Mutations in a minibinder against an IS66 Orf2 family protein

The target was an IS66 Orf2 family protein from an uncultured bacterium, or possibly one domain of it. The site centred on a strand whose backbone was available for pairing, lined with aromatic and basic side chains.

Target sequence: MFINESEIESIYLYKEAIDFRNGINGLSIFVERELEKNLFSRSLFVFINRNKSKLKVLYWDDNGFCLWQKRLEKSKYSWPIHMSSDKTIALTIQQFKWMLEGFNLRYWKPHEVLKYEKII

Starting binder, 64 residues: MLTFDEFVSYAKDFLGDDEAELLETERISANTMKGIFKSKDGTFLVITTLEDNGDVTELQRLLN

Folding the sequences together gives this model.
Amino acid sequence: MFINESEIESIYLYKEAIDFRNGINGLSIFVERELEKNLFSRSLFVFINRNKSKLKVLYWDDNGFCLWQKRLEKSKYSWPIHMSSDKTIALTIQQFKWMLEGFNLRYWKPHEVLKYEKII
Amino acid sequence: MLTFDEFVSYAKDFLGDDEAELLETERISANTMKGIFKSKDGTFLVITTLEDNGDVTELQRLLN
């Protein structure tokens, strides 16, 4: 992913799985029509496939649309559907990084879980 | 090591176009290749990396 973190305005994660045969054109239409978000903002639009092994990030980089994608060989993403009742979930950059590392964001409700210390 | 055949296969899969045409290609490293593909949705710069753990990342940039 080739965007400077300080330049990212928002990160929007779509809660439902999508058909990953959609490329840049299909996802761009989806963002405008269904999510009603500004495609040309400095925002990341994040999507997941049905088995949660593949993630897509659609963004505009001032020169064109980019699609960054990651396929996990042996594991699955933990998709944080619980964090909002809306169609999309707004994440901070740190939450997005944790999700990419495989963390379950629901489980990381801070401090109430870690009374003494550390879990592996 | 990312092979040429794997690079083309990953790019077609990630583009969602089994008939995408490779126009140019360049090896960046043992695990990273770059190419220009003509697809049904446009022409794309594609950069694909095979990670040591087998995960695959790919950047696609729409050129036209």
């Amino acid at each position: 992913m080739f965007i400077n973190e300080s330049e990212i305005e928002s990160i929007y994660l779509y809660k439902e799985a999508i058909d990953f045969r959609n490329g840049i054109n299909g996802l761009s239409i989806f963002v405008e029509r269904e999510l009603e978000k500004n495609l040309f903002s400095r925002s990341l639009f994040v999507f997941i496939n049905r088995n949660k092994s593949k993630l897509k990030v659609l963004y505009w980089d001032d020169n064109g649309f980019c699609l960054w994608q990651k396929r996990l060989e042996k594991s699955k993403y933990s998709w944080p559907i619980h964090m909002s009742s809306d169609k999309t979930i707004a994440l901070t950059i740190q939450q997005f990084k944790w999700m990419l590392e495989g963390f379950n964001l629901r489980y990381w409700k801070p401090h109430e879980v870690l009374k003494y210390e550390k879990i592996i | 090591m990312l092979t040429f055949d794997e690079f083309v296969s990953y790019a077609k899969d990630f583009l969602g176009d089994d008939e995408a045409e490779l126009l140019e290609t360049e090896r960046i490293s043992a695990n990273t290749m770059k190419g220009i593909f003509k697809s049904k949705d446009g022409t794309f710069l594609v950069i694909t990396t095979l990670e040591d753990n087998g995960d695959v990342t790919e950047l696609q940039r729409l050129l036209n």

All structures and binding effects described here were computed, and none was measured.

The binder's fourth strand paired with the target through backbone hydrogen bonds from V56, E58, Q60 and L62 to target R71, Q69, L67 and F65, respectively. Its first helix lay against target K54, Q69 and R71. Each mutant was made from, and compared with, the parent, meaning the best design up to that point. Mutations always refer to the binder.

1. E58R with L62F decreased predicted affinity. Both positions kept their backbone hydrogen bonds, but R58 put a positive charge beside target R71. Binder Y10 also left that arginine, and binder D13 lost its salt bridge to target K54. Charge repulsion was a plausible cause, although the phenylalanine may have contributed.

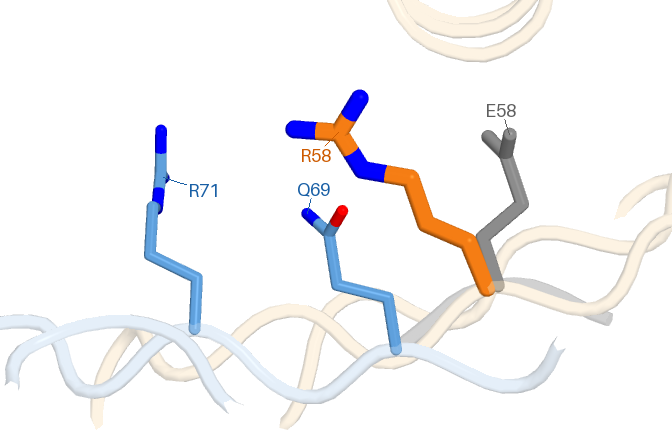
E58R beside target Q69 and R71, with the old side chain in gray, the new one in orange and target residues in blue. These views use one predicted model apiece and draw its polar contacts as dashes; a bond that most other predictions lack is treated as absent in the text.

2. V56Q with E58S weakened the modelled interaction. The binder shifted, and both positions lost their backbone bonds to target R71 and Q69. Q56 instead hydrogen-bonded to target W68, while S58 only grazed the surface. Valine favors strand geometry, so replacing it may have loosened the pairing.

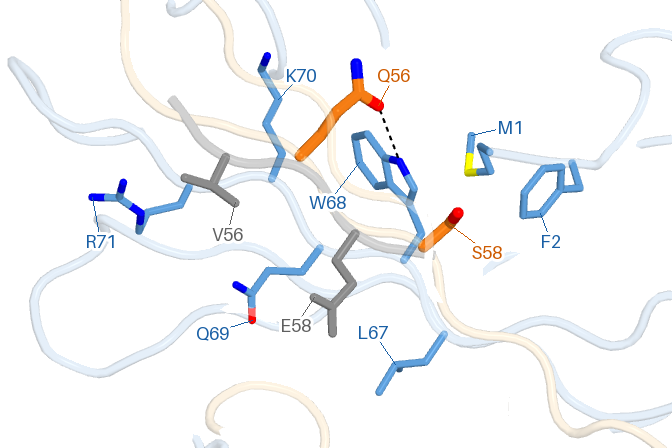
V56Q and E58S with target F2 and the stretch from L67 to R71.

3. F14Y with L59A produced a large predicted loss. In the parent, F14 rested against target Q69 and R71, and L59 against target F2 and W68. The mutant could not be placed reliably, so the loss of leucine's nonpolar packing remained only a possible explanation.

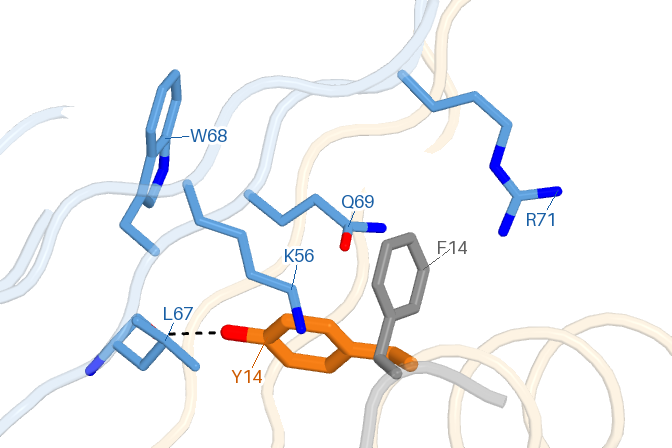
F14Y among target K56, L67, W68, Q69 and R71.

4. F14Y with L59V made the design less likely to bind, by the model. Y14 hydrogen-bonded to the backbone of target L67, while V59 touched target F2 but no longer W68. This mutant differed from the previous one only at position 59, and its smaller loss suggested that valine replaced leucine's bulk better than alanine did.

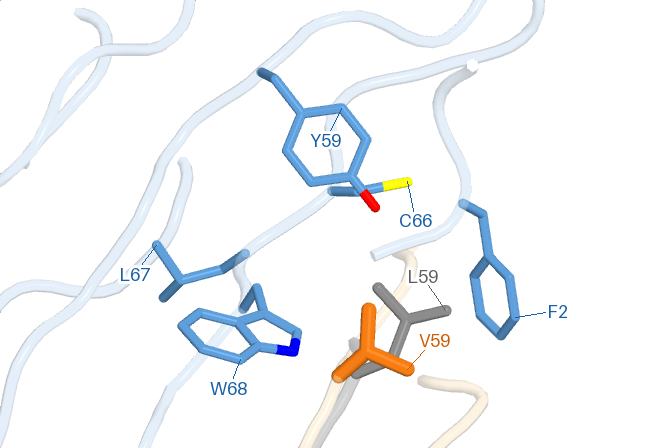
L59V near target F2, Y59 and W68.

5. D41S with G54Y lowered predicted affinity. Position 41 lost its backbone hydrogen bond to target N25. In a shifted pose, Y54 lay against target K70 and L72, while binder D55 gave up both those contacts and its bond to the backbone of target E73. The added ring appeared to have displaced its neighbor.

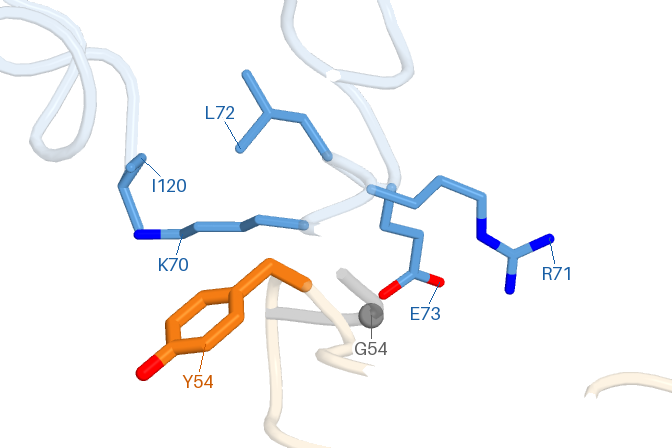
G54Y with target K70, L72 and E73, the parent overlaid on the mutant's pose.

6. G16N with K38R increased predicted affinity, and this mutant became the parent. Loop residue G16 had made no lasting contact, whereas N16 rested against target R21. Binder L59 also gained contact with target Y59. Position 38 made no steady contact with either side chain, so the asparagine seemed the likelier contributor, but the mutations were not tested apart.

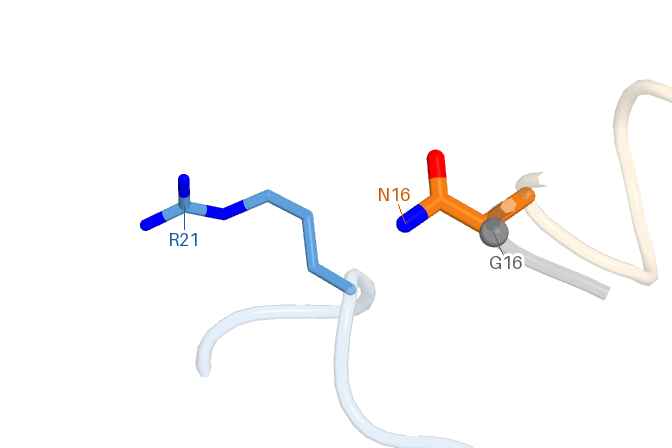
G16N and target R21.

7. L59E with R61I left predicted affinity about the same, and the parent was retained. E59 still lay against target Y59 and W68, and added hydrogen bonds to that tyrosine and the backbone of target M1. I61 touched target F2 and C66 but could not keep the salt bridge to target D61, and binder L62 lost its backbone pairing. The gains and losses may have cancelled.

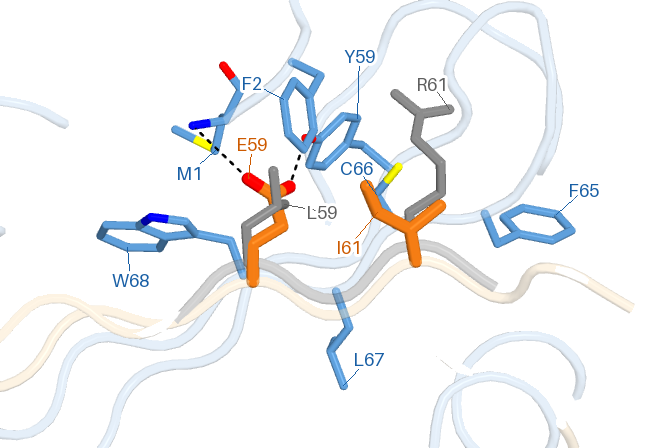
L59E and R61I with target M1, F2, Y59, C66 and W68.

8. E51K with D55S made the modelled interaction much weaker. Binder D55 had touched target K70 and L72 and bonded to the backbone of target E73, but serine kept only the L72 contact. K51 lost the glancing contact that glutamate had made with target K70. Removing two acids near this lysine probably spoiled the charge match.

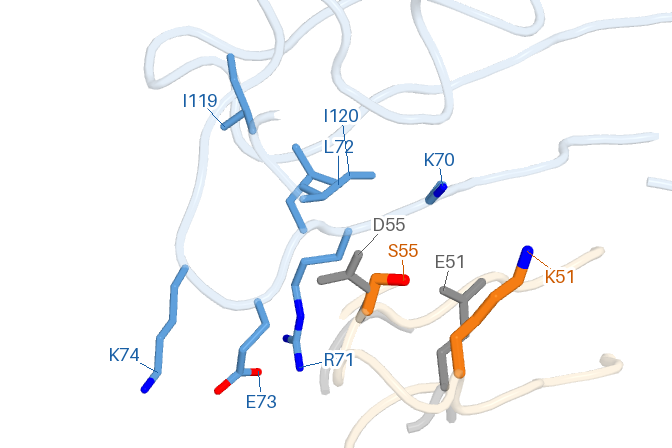
D55S and E51K with the target stretch from K70 to K74.

9. N16D with D55Y brought a large predicted loss. The mutations replaced the parent's partner for target R21 and its partner for target K70, L72 and E73. No dependable pose emerged, so contacts could not show which change mattered.

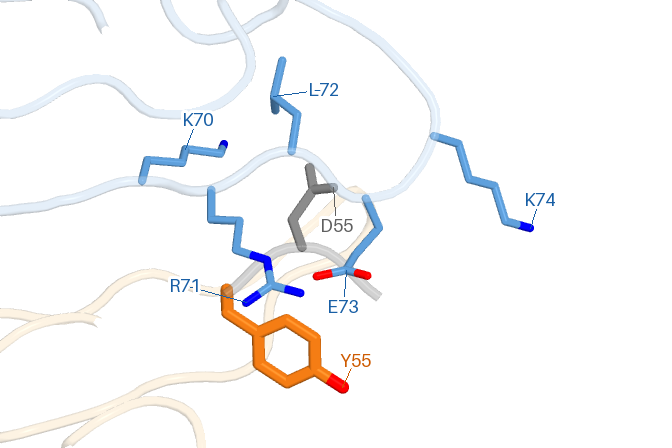
D55Y with target K70, L72, E73 and K74.

10. E58H with Q60P left the design far less likely to bind, by the model. The original residues had paired with the backbone of target Q69 and L67, but the mutant's placement was uncertain. Proline lacks an amide hydrogen and distorts strands, which offered a likely explanation without excluding a cost from histidine.

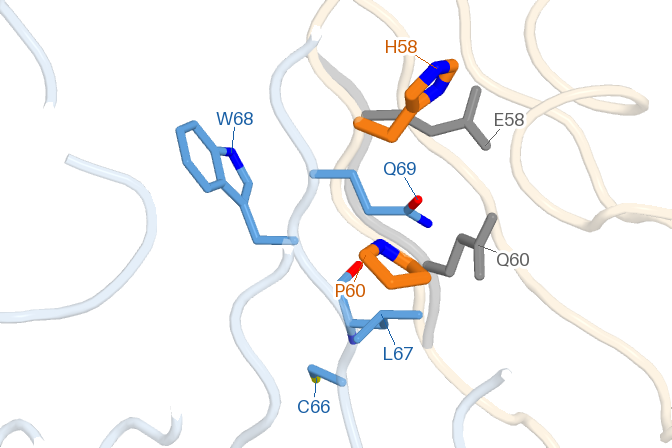
Q60P and E58H with target C66 to Q69, the mutant overlaid on the parent's pose.

11. E51M with Q60W sharply decreased predicted affinity. The binder adopted a different pose, in which position 60 paired with target N104 instead of L67, and M51 only brushed target A90, Q95 and Y107. Tryptophan may have been too bulky for the original site, though the contacts did not establish why the binder moved.

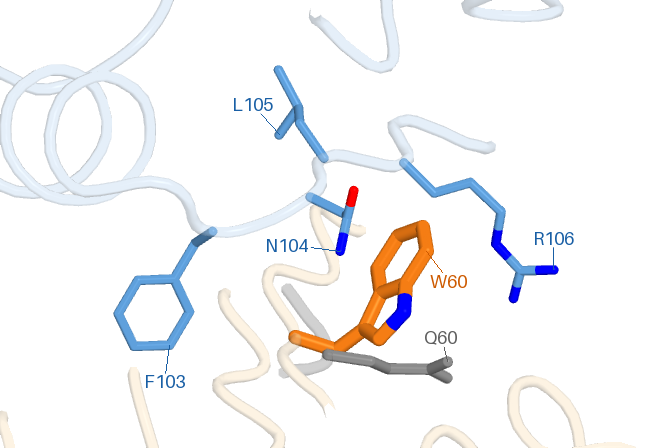
Q60W with target F103 to R106, the parent overlaid on the mutant's pose.

12. L59A with R61A gave a weaker modelled interaction. A59 touched target F2 in place of Y59 and W68. A61 lost the salt bridge to target D61 and scarcely reached target C66. Methyl groups were presumably too short to cover this face of the strand.

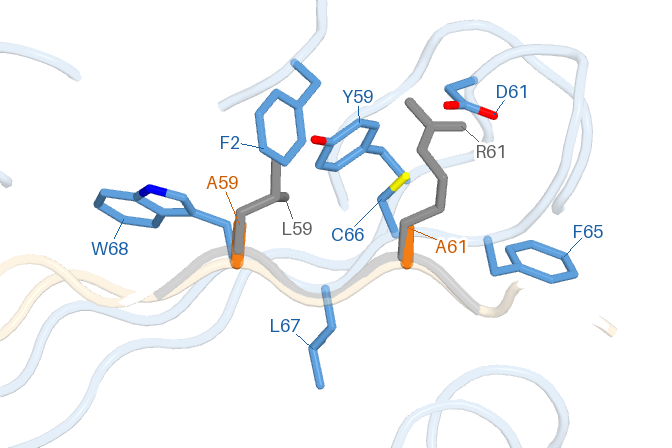
L59A and R61A with target F2, Y59, D61, C66 and W68.

13. D41Y with D55R caused a steep fall in predicted affinity. Y41 found no steady partner. R55 still lay against target K70 and L72, but lost the bond to target E73 and brought like charges together. New salt bridges from binder E51 and E58 to target K70 and R71 apparently did not compensate.

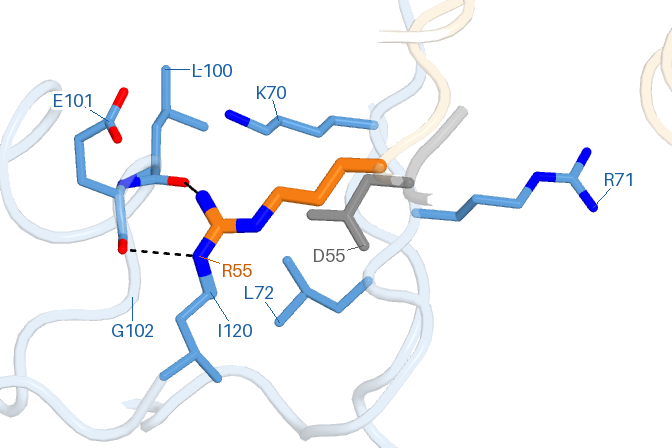
D55R near target K70, R71 and L72.

14. E51D with L59A resulted in a predicted loss. The shorter acid lost its faint contact with target K70, and in a different pose A59 met target W98 and F103 rather than Y59 and W68. This fitted the idea that a longer side chain at 59 helped to locate the binder.

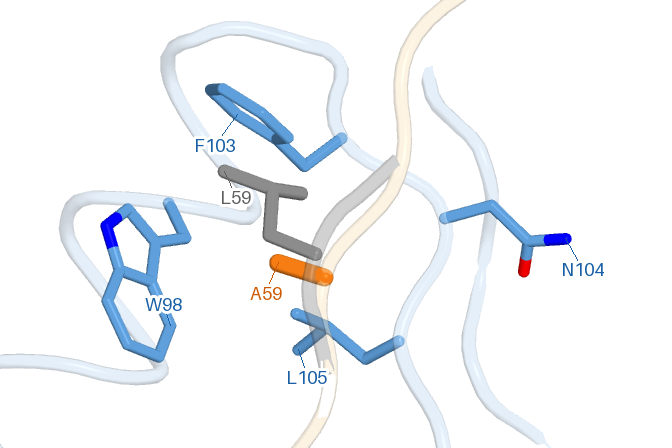
L59A with target W98 and F103, the parent overlaid on the mutant's pose.

15. L59V with Q60S greatly weakened the modelled interaction. V59 moved to target W98, F103 and L105, and S60 paired with target N104 instead of L67. Valine had stayed at the original site in mutant 4, so the serine may have encouraged the move, although the parents differed.

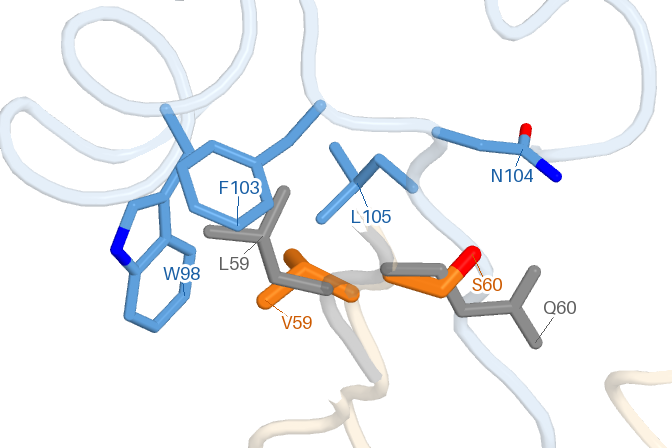
L59V and Q60S with target W98, F103, N104 and L105, the parent overlaid on the mutant's pose.

16. F37W with E58Q yielded a predicted gain, and both mutations were kept. Q58 preserved the backbone pairing with target Q69 and added a side-chain hydrogen bond to it, as suits two amides that can each donate and accept. Position 37 had no steady target contact before or after. The new bond may have helped, but E58 had also bonded to target Q69 in mutants 7, 12 and 13, and an effect of tryptophan within the binder remained possible.

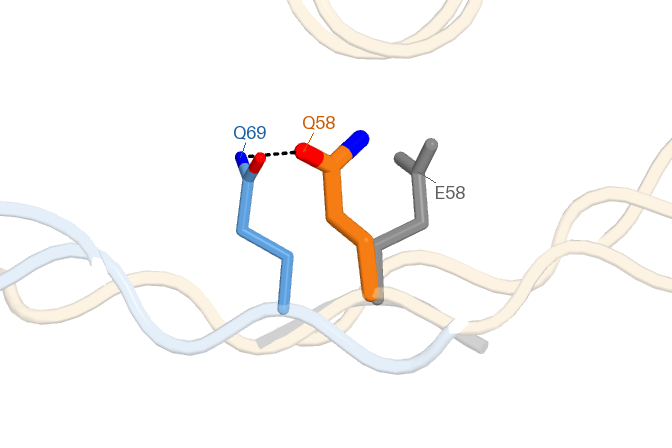
E58Q and target Q69.

Mutant 16 was the best design overall. It carried G16N, F37W, K38R and E58Q, had a confidently modelled interface, and was predicted to be far more likely to bind than the starting design.

Final binder: MLTFDEFVSYAKDFLNDDEAELLETERISANTMKGIWRSKDGTFLVITTLEDNGDVTQLQRLLN

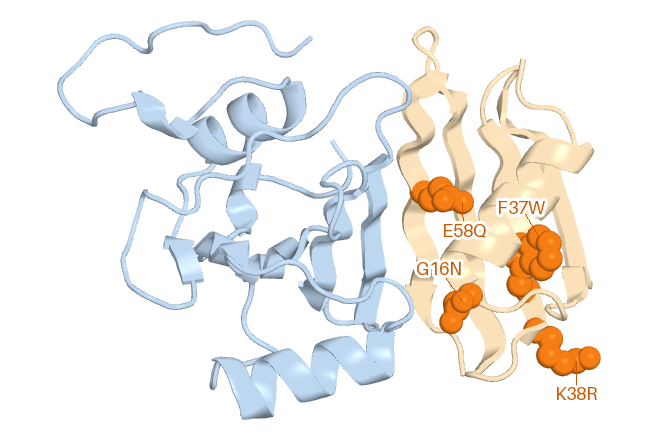
The final complex, with the target in pale blue, the binder in pale orange and side chains that differ from the start as orange spheres.

For this target, the predictions favored a binder strand paired through positions 56, 58, 60 and 62 with the target backbone from R71 to F65. The preferred side chains were aspartate at 55 beside target K70 and E73, valine at 56, and glutamine at 58 and 60. Position 59 did best when long enough to reach target Y59 and W68, as leucine was, with glutamate tolerated alongside R61I. Arginine at 61 supplied a salt bridge to target D61, though that same mutant did without it at no clear cost. Outside the strand, the favored design set an acid at 13 against target K54, phenylalanine at 14 against target K56, L67 and Q69, and asparagine at 16 against target R21.

The predictions disfavored positive charge at 55 or 58 near target K70 and R71, serine or tyrosine at 55, a bulky ring at 54, short side chains at 59, and proline, tryptophan or serine at 60. Because every mutant carried two mutations, these preferences were inferences from paired changes.